# Fitting an antibody to a helix and its neighbouring strands

A site that mixes oily and charged side chains poses a chemical problem: a binder must cover the nonpolar surface without leaving nearby charges cut off from both water and a partner. The target here, a bacterial DUF433 domain-containing protein, presented such a site where its strands met a helical face. Every structure and outcome below was computed, not measured in a laboratory.

Target sequence: MSISIVAEPAPLTVDADGVIRVGGTRVTLDTIVAAFLDGATAEEIAQQYPSLDLADIYAAISYYLRHRPEVEAYLQQRRRLAEEVRRENERRFAPHGVRARLLARRQRRG

Starting antibody Fv, numbered sequentially along each chain: VH: EVQLVESGGGLVQPGGSLRLSCAASGFDFSLYTISWVRQAPGKGLEWVASIHPANGDTDYADSVKGRFTISADTSKNTAYLQMNSLRAEDTAVYYCARSLPEVRLLTLWGQGTLVTVSS VL: DIQMTQSPSSLSASVGDRVTITCRASQDIDNFLAWYQQKPGKAPKLLIYSAKILQSGVPSRFSGSGSGTDFTLTISSLQPEDFATYYCQQLDSSPYTFGQGTKVEIK

Structure prediction before any mutation:
Amino acid sequence: MSISIVAEPAPLTVDADGVIRVGGTRVTLDTIVAAFLDGATAEEIAQQYPSLDLADIYAAISYYLRHRPEVEAYLQQRRRLAEEVRRENERRFAPHGVRARLLARRQRRG
Amino acid sequence: EVQLVESGGGLVQPGGSLRLSCAASGFDFSLYTISWVRQAPGKGLEWVASIHPANGDTDYADSVKGRFTISADTSKNTAYLQMNSLRAEDTAVYYCARSLPEVRLLTLWGQGTLVTVSS
Amino acid sequence: DIQMTQSPSSLSASVGDRVTITCRASQDIDNFLAWYQQKPGKAPKLLIYSAKILQSGVPSRFSGSGSGTDFTLTISSLQPEDFATYYCQQLDSSPYTFGQGTKVEIK
């Protein structure tokens, strides 16, 4: 009997808003990468986010380390989108539709 | 290994149609935005179309809008570019490339497939 | 659309020379810029992202600088394998446009 070496997909999914989440949970790739860059071990991250399996945390970190340009560009865009939402809220748009306007702007940006 | 492979290029007459395929292997296709980028002989790179992995939203360059359709079949790990009403200026090598959603940093490219539109 | 203008369109230089290629954006794109190298008959290859950060495996003779509207790719000591065409691409907003390219010939 021999072990078959098969590529395993990263435990990452993307939702309709373009947000990458880890291990079938609501925890984002952003959260895992930020904690890792702040010096947390995967074990420390698992303690902070009990919904995550340790294997999925390691796999997310491995994905980041193997795909740094893609992930860093993604995280930069995520920060830009978060800043736009904050500015829209500060402009006191009380009516519904702030998220819809942001999503329309995001689609035009690409 | 991790790769993208284009196929379906060839010679076609003006006004004709052609369908390109972009087959992914070694990674989960559904995580990535797939883009087509073309390069006319001796010319620079031009983005053509992109498809968002989760919601299927598409975007097109003005030069191809209404004539080209990008699609994806996640069960086959493959994206497609249906090209209709082809013109001589569509002659190019067509590359597919991937990026994470919301960005177009193209870190993985296919080898390209040549489309020639000529009488 | 953001227009990306590269200079020069082509250049010839000797092995060992310092080569500088510039890329100018029609509006402020912060550091959202990538550089690609393309050799004849091959797909483009990413060299630099975020204006200044080298992709893994790229020789240290390559460097990027700039922010805002003016960006520079520098090859500190040109090697024979650096014969290629170089493209910048802005990643600030859709459509994510490319510069027209700079062809580098070794002479």

At the start, the heavy chain covered target L12, V14 and I20 on the strands and helical residues including Y63, E70 and Y74. The light chain met target P69, E72, Q76 and R80. Each variant was made from the running best and compared with it.

## The helical face and the groove beside it

Under light-chain Q55E/D92M, the interface was predicted to become weaker. Light-chain Q55 had rested against target P69, while light-chain D92 had held target R80 through a salt bridge and a backbone hydrogen bond. Methionine cannot form that salt bridge, but the variant could not be placed reliably on the target, leaving the cause uncertain. The starting design remained the running best.

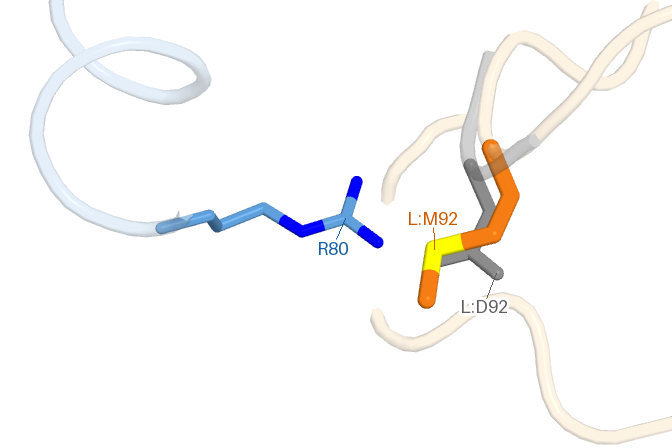
Light-chain D92M is overlaid on the earlier pose near target R80, with the old side chain gray, the new one orange and the target blue. Throughout, dashed lines are the polar contacts of just the one model drawn; some don't hold up in repeat predictions, and the text doesn't count them.

Carrying heavy-chain L105W, the binder was expected to attach far less firmly. The leucine, in CDR-H3, had lain against target P69 and A73, and with tryptophan no dependable pose emerged. Those small helix residues let a partner approach closely, so there was probably too little room for an indole ring.

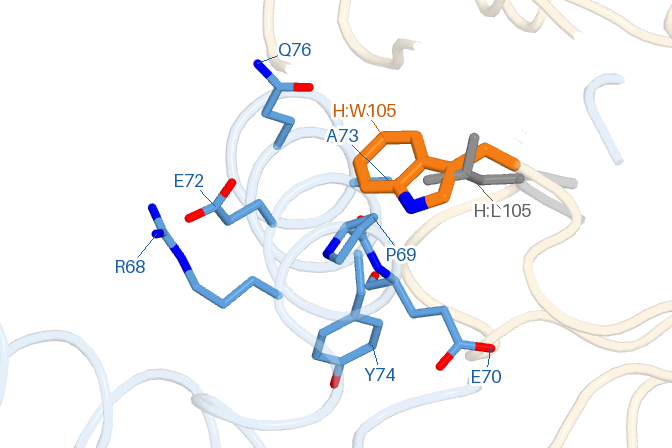
Heavy-chain L105W is overlaid on the earlier pose beside target P69, E70 and A73.

Against the running best, heavy-chain L100R was predicted to make a far poorer binder. This leucine had sat in a groove between strand and helix, among target I20, E70, V71 and Y74. Arginine might seem a natural partner for E70, but the variant found no convincing fit, plausibly because burying its charge among the other side chains cost too much.

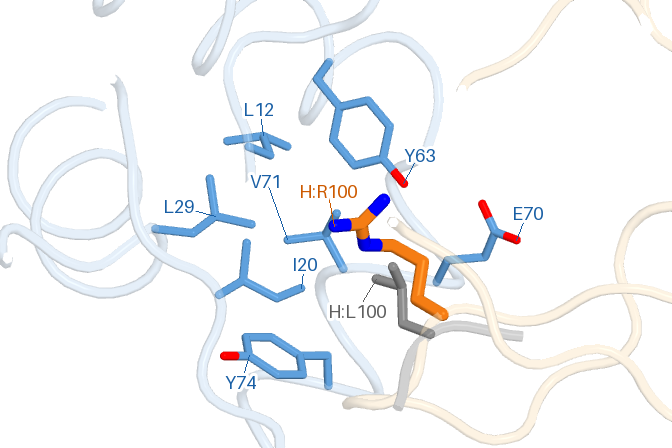
Heavy-chain L100R is overlaid on the earlier pose among target I20, E70, V71 and Y74.

## The rim of the site

Under heavy-chain S30N/E102G with light-chain D92M, the modelled interface became much stronger. Heavy-chain position 30 only grazed target V14, before and after. Heavy-chain E102 had skirted target D17, G18 and Q77, whereas glycine just brushed Q77. Light-chain M92 gave up the salt bridge to target R80 but kept the backbone hydrogen bond and lay against the arginine, while light-chain Q55 eased away from target P69.

Removing a glutamate near the acidic D17 may have relieved repulsion, although no substitution was tested alone. All three were carried into the new running best.

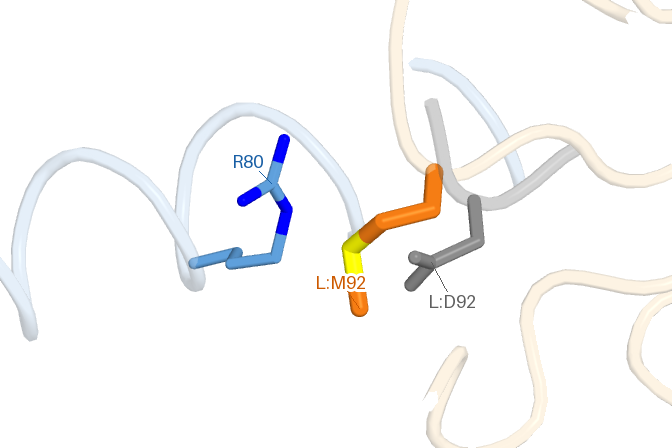
Light-chain D92M is shown beside target R80.

## The centre of the site and its polar neighbours

Carrying heavy-chain L100R, this new design was predicted to attach far less firmly. Leucine had still occupied the groove formed by target I20, E70, V71 and Y74, and arginine again left the pose unresolved. The same result in two backgrounds suggested a mismatch with the groove itself.

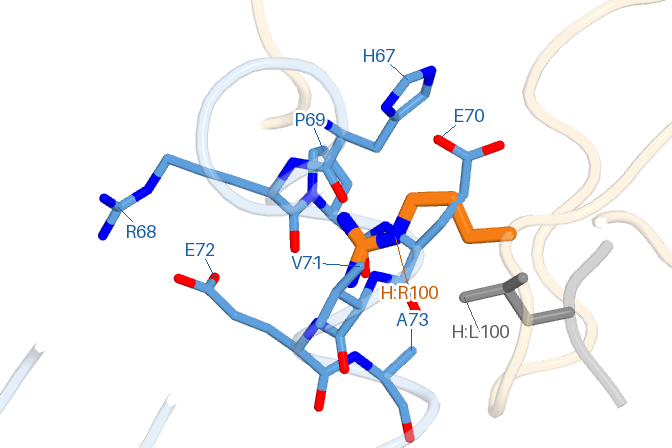
Heavy-chain L100R is overlaid on the earlier pose near target H67, E70 and V71.

Compared with the running best, heavy-chain L31A/T107P gave a far poorer predicted binder. Heavy-chain L31 had covered target L12, I20 and Y63, and heavy-chain T107 had leaned on target E70 and hydrogen-bonded to it. No trustworthy pose remained. Alanine offers less nonpolar surface, while proline lacks the hydroxyl and constrains the backbone, so either could have been responsible.

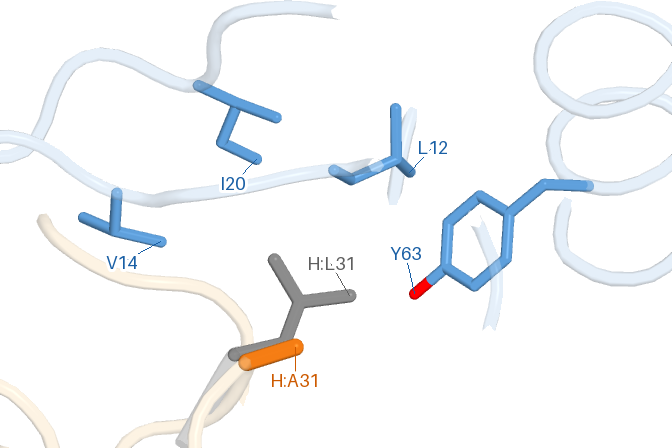
Heavy-chain L31A is shown with target L12, V14, I20 and Y63.

Under heavy-chain R98M/L100I/G102D, the computed interface became much weaker, and its geometry was uncertain. Methionine removed the charge that heavy-chain R98 had paired with target E70. Isoleucine kept the groove residue nonpolar but moved its branch point, and aspartate restored an acid where glycine had brushed target Q77. The three effects could not be separated.

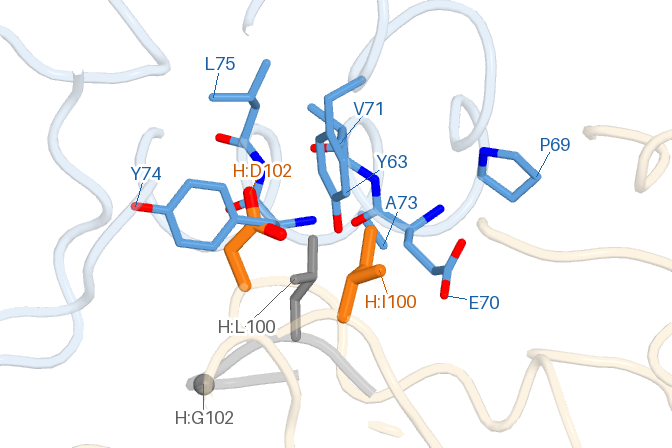
Heavy-chain L100I/G102D is overlaid on the earlier pose near target E70, V71, A73 and Y74.

Carrying heavy-chain L31D and light-chain F32Q, the binder was expected to hold far less firmly. The leucine had covered target L12, I20 and Y63, and the phenylalanine had lain against target Q76 and R80. New contacts could not be assigned with confidence. An acid facing an oily patch and the loss of a broad ring against the helix were both plausible costs.

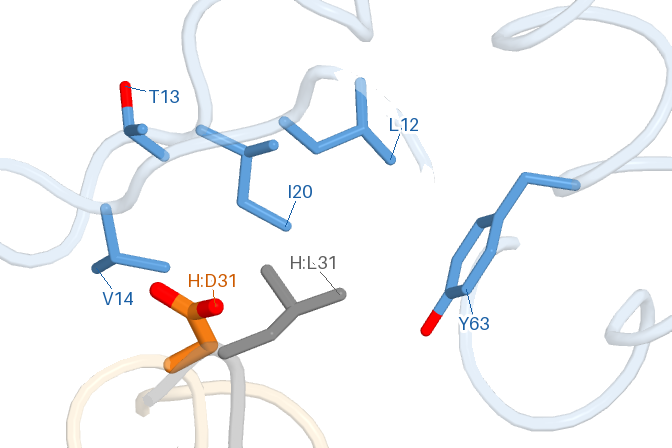
Heavy-chain L31D is shown with target L12, V14, I20 and Y63.

Against the running best, heavy-chain R98T with light-chain N31D was predicted to yield a far poorer binder. The arginine had formed the salt bridge to target E70, and the asparagine had hydrogen-bonded to target Q76. The variant had no settled placement. Both changes made the binder more negative, which probably suited a helix bearing E70 and E72 badly.

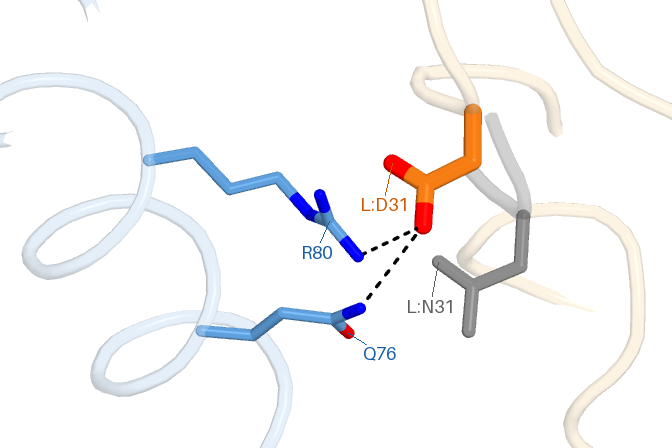
Light-chain N31D is shown near target Q76 and R80.

Under heavy-chain Y32K/P101M/G102H, the interface was predicted to weaken greatly. The tyrosine had hydrogen-bonded to target Y63, the proline had fitted against target V14 and G18, and the glycine had just reached target Q77. Proline and glycine both strongly influence backbone shape, so replacing them may have distorted CDR-H3, though there was no reliable structure to confirm it.

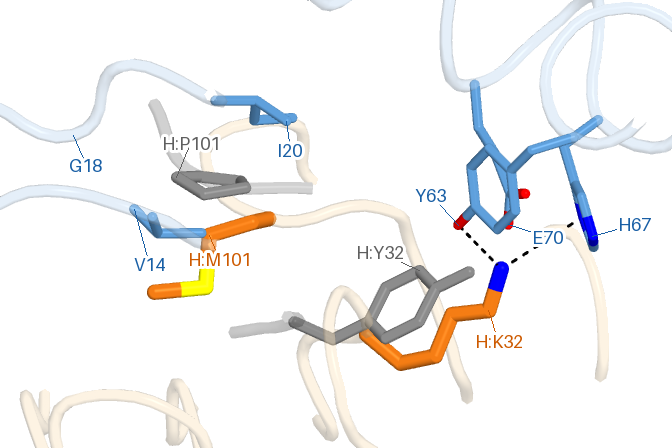
Heavy-chain Y32K/P101M is shown with target V14, G18, Y63 and E70.

Carrying heavy-chain L100E/P101R and light-chain Q55S, the binder was modelled as attaching far less firmly, with no clear pose. Charges replaced both the leucine in the groove and the proline against target V14 and G18. That seemed a likelier cause than the loss of light-chain Q55, which had only skimmed target P69.

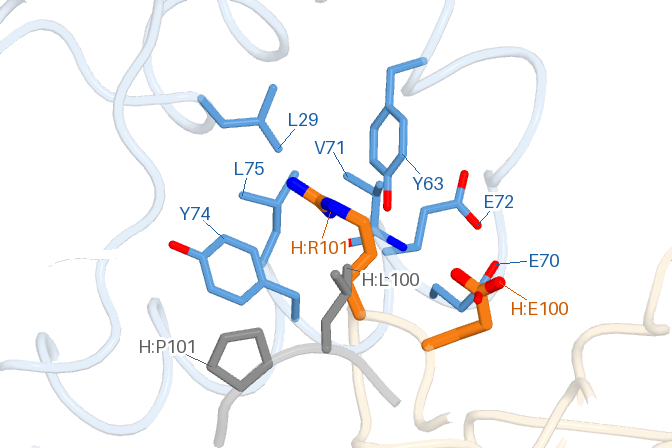
Heavy-chain L100E/P101R is overlaid on the earlier pose near target Y63, E70, V71 and Y74.

## In and behind the contact surface

Relative to the running best, light-chain Y96W was predicted to make a better binder. Neither tyrosine nor tryptophan at this CDR-L3 position kept a steady contact with the target, so the contacts did not explain the gain. The larger ring might have supported neighbouring antibody loops. The substitution was carried forward.

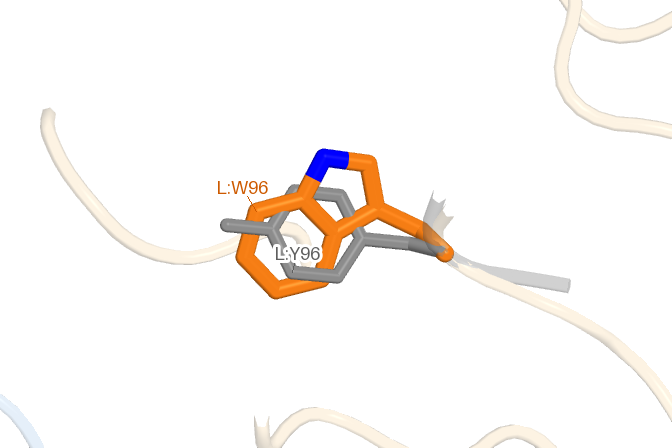
Light-chain Y96W is shown with no target residue close enough to draw.

Under heavy-chain L31Y/T107N, the computed interface became much weaker. The leucine's fit against target L12, I20 and Y63 and the threonine's hydrogen bond to target E70 gave way to an uncertain pose. Tyrosine may have been too bulky, or asparagine may have presented its polar group at an unsuitable angle.

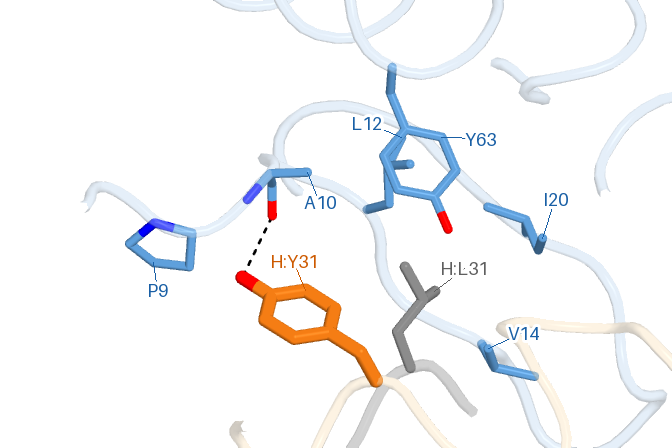
Heavy-chain L31Y is shown with target A10, L12, I20 and Y63.

Carrying heavy-chain Y32W and light-chain S50W/L91V, the binder was expected to attach less firmly. Heavy-chain W32 kept the hydrogen bond to target Y63 and pressed against Y63, H67 and E70. Light-chain W50 exchanged serine's hydrogen bond to target Q76 for contact across E72, A73 and Q76, while light-chain V91 lost a faint contact with target Q77.

Elsewhere, heavy-chain N55 gained a hydrogen bond to the backbone of target D15. However, heavy-chain R98 lost its salt bridge to target E70, and light-chain Y49 lost its hydrogen bond to target E72. The added surface apparently did not repay the loss of partners for these acids, and the variant was dropped.

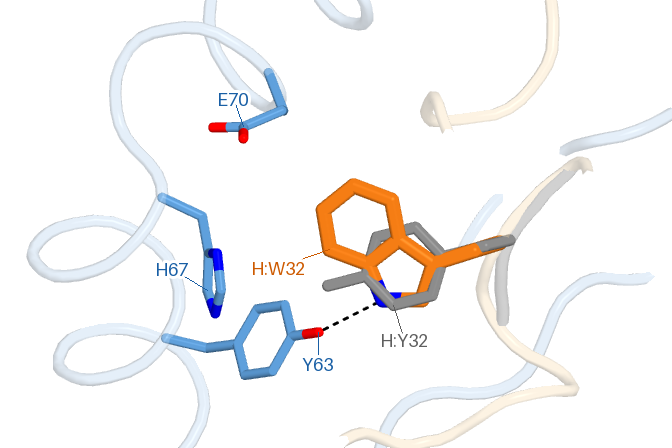
Heavy-chain Y32W is shown with target Y63, H67 and E70.

Against the running best, heavy-chain H52N with light-chain S50L gave a better predicted binder. Light-chain L50 traded the hydrogen bond to target Q76 for contact with E72, A73 and Q76, as tryptophan had, but this time the bonds to both acids survived. Heavy-chain H52 had rested on target V14, whereas asparagine only grazed V14 and G18. Heavy-chain A54 and N55 settled back against target V14 and A16, respectively.

Leucine may have suited the exposed carbon atoms of the helix, or the smaller asparagine may have let CDR-H2 seat better. Both substitutions joined the running best.

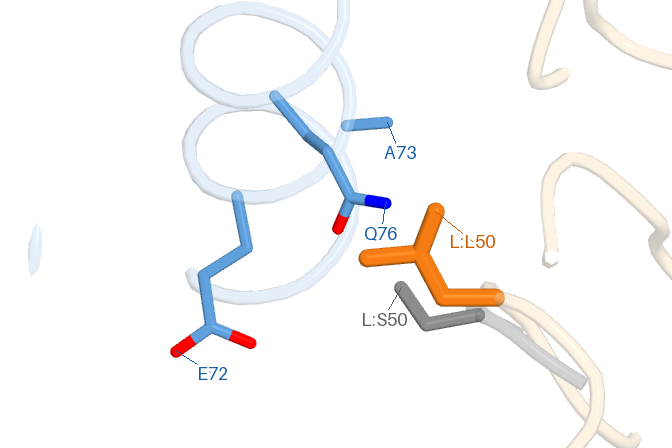
Light-chain S50L is shown with target E72, A73 and Q76.

## The start of the helix and the strand patch

Under light-chain Q55E, the predicted interface became neither clearly stronger nor weaker. Glutamine and glutamate alike made only glancing contact with target P69, so the charge probably stayed exposed to water. The running best was unchanged. Because it already carried light-chain M92, the earlier loss with Q55E/D92M seemed to have depended on the surrounding sequence.

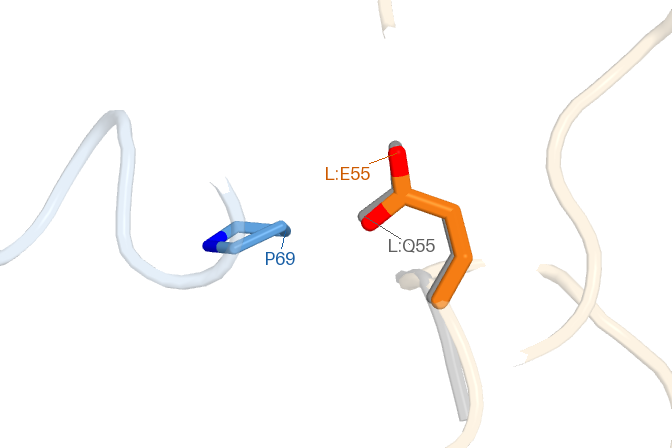
Light-chain Q55E is shown beside target P69.

Carrying heavy-chain L31Q, the binder was predicted to attach less firmly. Glutamine hydrogen-bonded to the backbone of target A10 and L12 but gave up leucine's close fit against L12, I20 and Y63. Such bonds largely replace ones already made with water, so they probably returned less than covering the nonpolar patch had. This isolated substitution agreed with the combined variants that placed alanine, aspartate or tyrosine here.

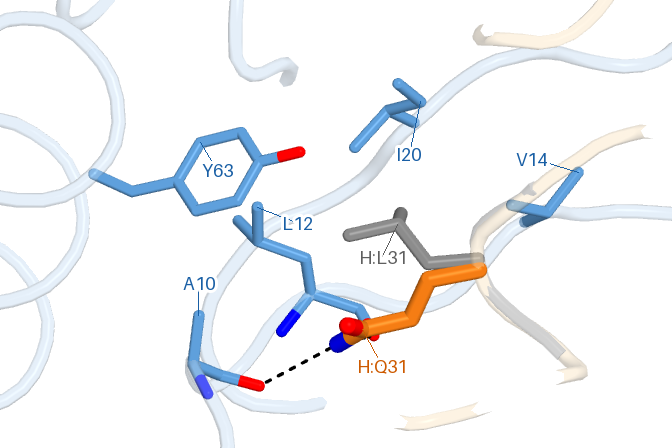
Heavy-chain L31Q is shown with target A10, L12, I20 and Y63.

Compared with the running best, heavy-chain Y32M with light-chain Y49L/L50Q was predicted to leave a far poorer binder. Heavy-chain M32 lost the hydrogen bond to target Y63. Light-chain L49 stayed against target P69 but could not hydrogen-bond to E72, and light-chain Q50 swapped its broad helix contact for a hydrogen bond to target Q76. Heavy-chain R98, L100 and L105 also lost their respective contacts with target E70, I20 and P69, suggesting that the disturbance had spread to the centre.

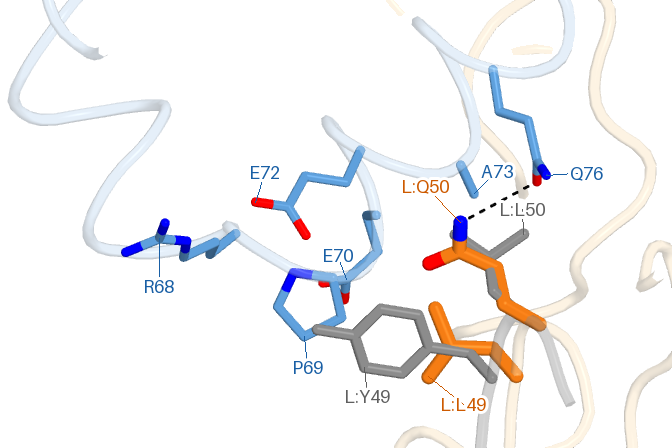
Light-chain Y49L/L50Q is shown with target P69, E72, A73 and Q76.

## The interface as a whole

The best design overall carried heavy-chain S30N/H52N/E102G and light-chain S50L/D92M/Y96W. Its interface was confidently modelled, and it was predicted to bind far better than the starting antibody.

Final sequence: VH: EVQLVESGGGLVQPGGSLRLSCAASGFDFNLYTISWVRQAPGKGLEWVASINPANGDTDYADSVKGRFTISADTSKNTAYLQMNSLRAEDTAVYYCARSLPGVRLLTLWGQGTLVTVSS VL: DIQMTQSPSSLSASVGDRVTITCRASQDIDNFLAWYQQKPGKAPKLLIYLAKILQSGVPSRFSGSGSGTDFTLTISSLQPEDFATYYCQQLMSSPWTFGQGTKVEIK

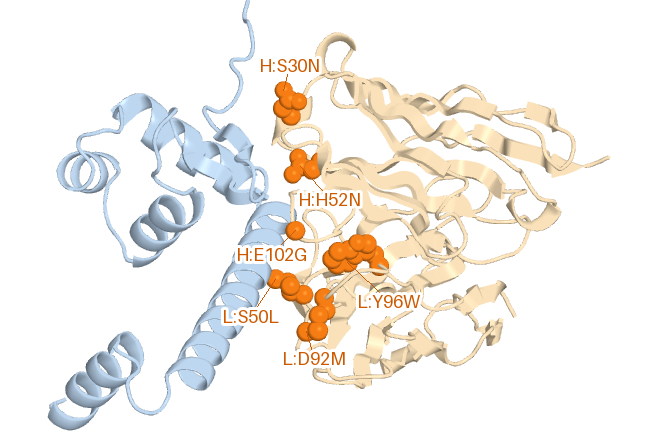
The final complex is shown with the target pale blue, the binder pale orange and the side chains that differ from the start as orange spheres.

The predictions favored moderately sized nonpolar side chains at the centre: heavy-chain L31 on target L12, I20 and Y63, heavy-chain L100 in the groove, heavy-chain P101 on target V14 and G18, and heavy-chain L105 on target P69 and A73. Around them, they favored keeping polar partners, namely heavy-chain R98 and T107 for target E70, heavy-chain Y32 for target Y63, and light-chain Y49 and N31 for target E72 and Q76.

Along the helix, the favored design laid light-chain L50, F32 and M92 over the stretch from target E72 to R80, and heavy-chain G102 hydrogen-bonded to target Q77 through its backbone. Light-chain W96 helped without any steady contact. Only the preferences at heavy-chain 31, 100 and 105 and light-chain 96 rested on single substitutions, with the rest inferred from combinations. The predictions disfavored a charge in the groove, a polar side chain on the strand patch, a bulky ring at heavy-chain 105, and extra contact gained at the expense of the bonds to target E70 and E72.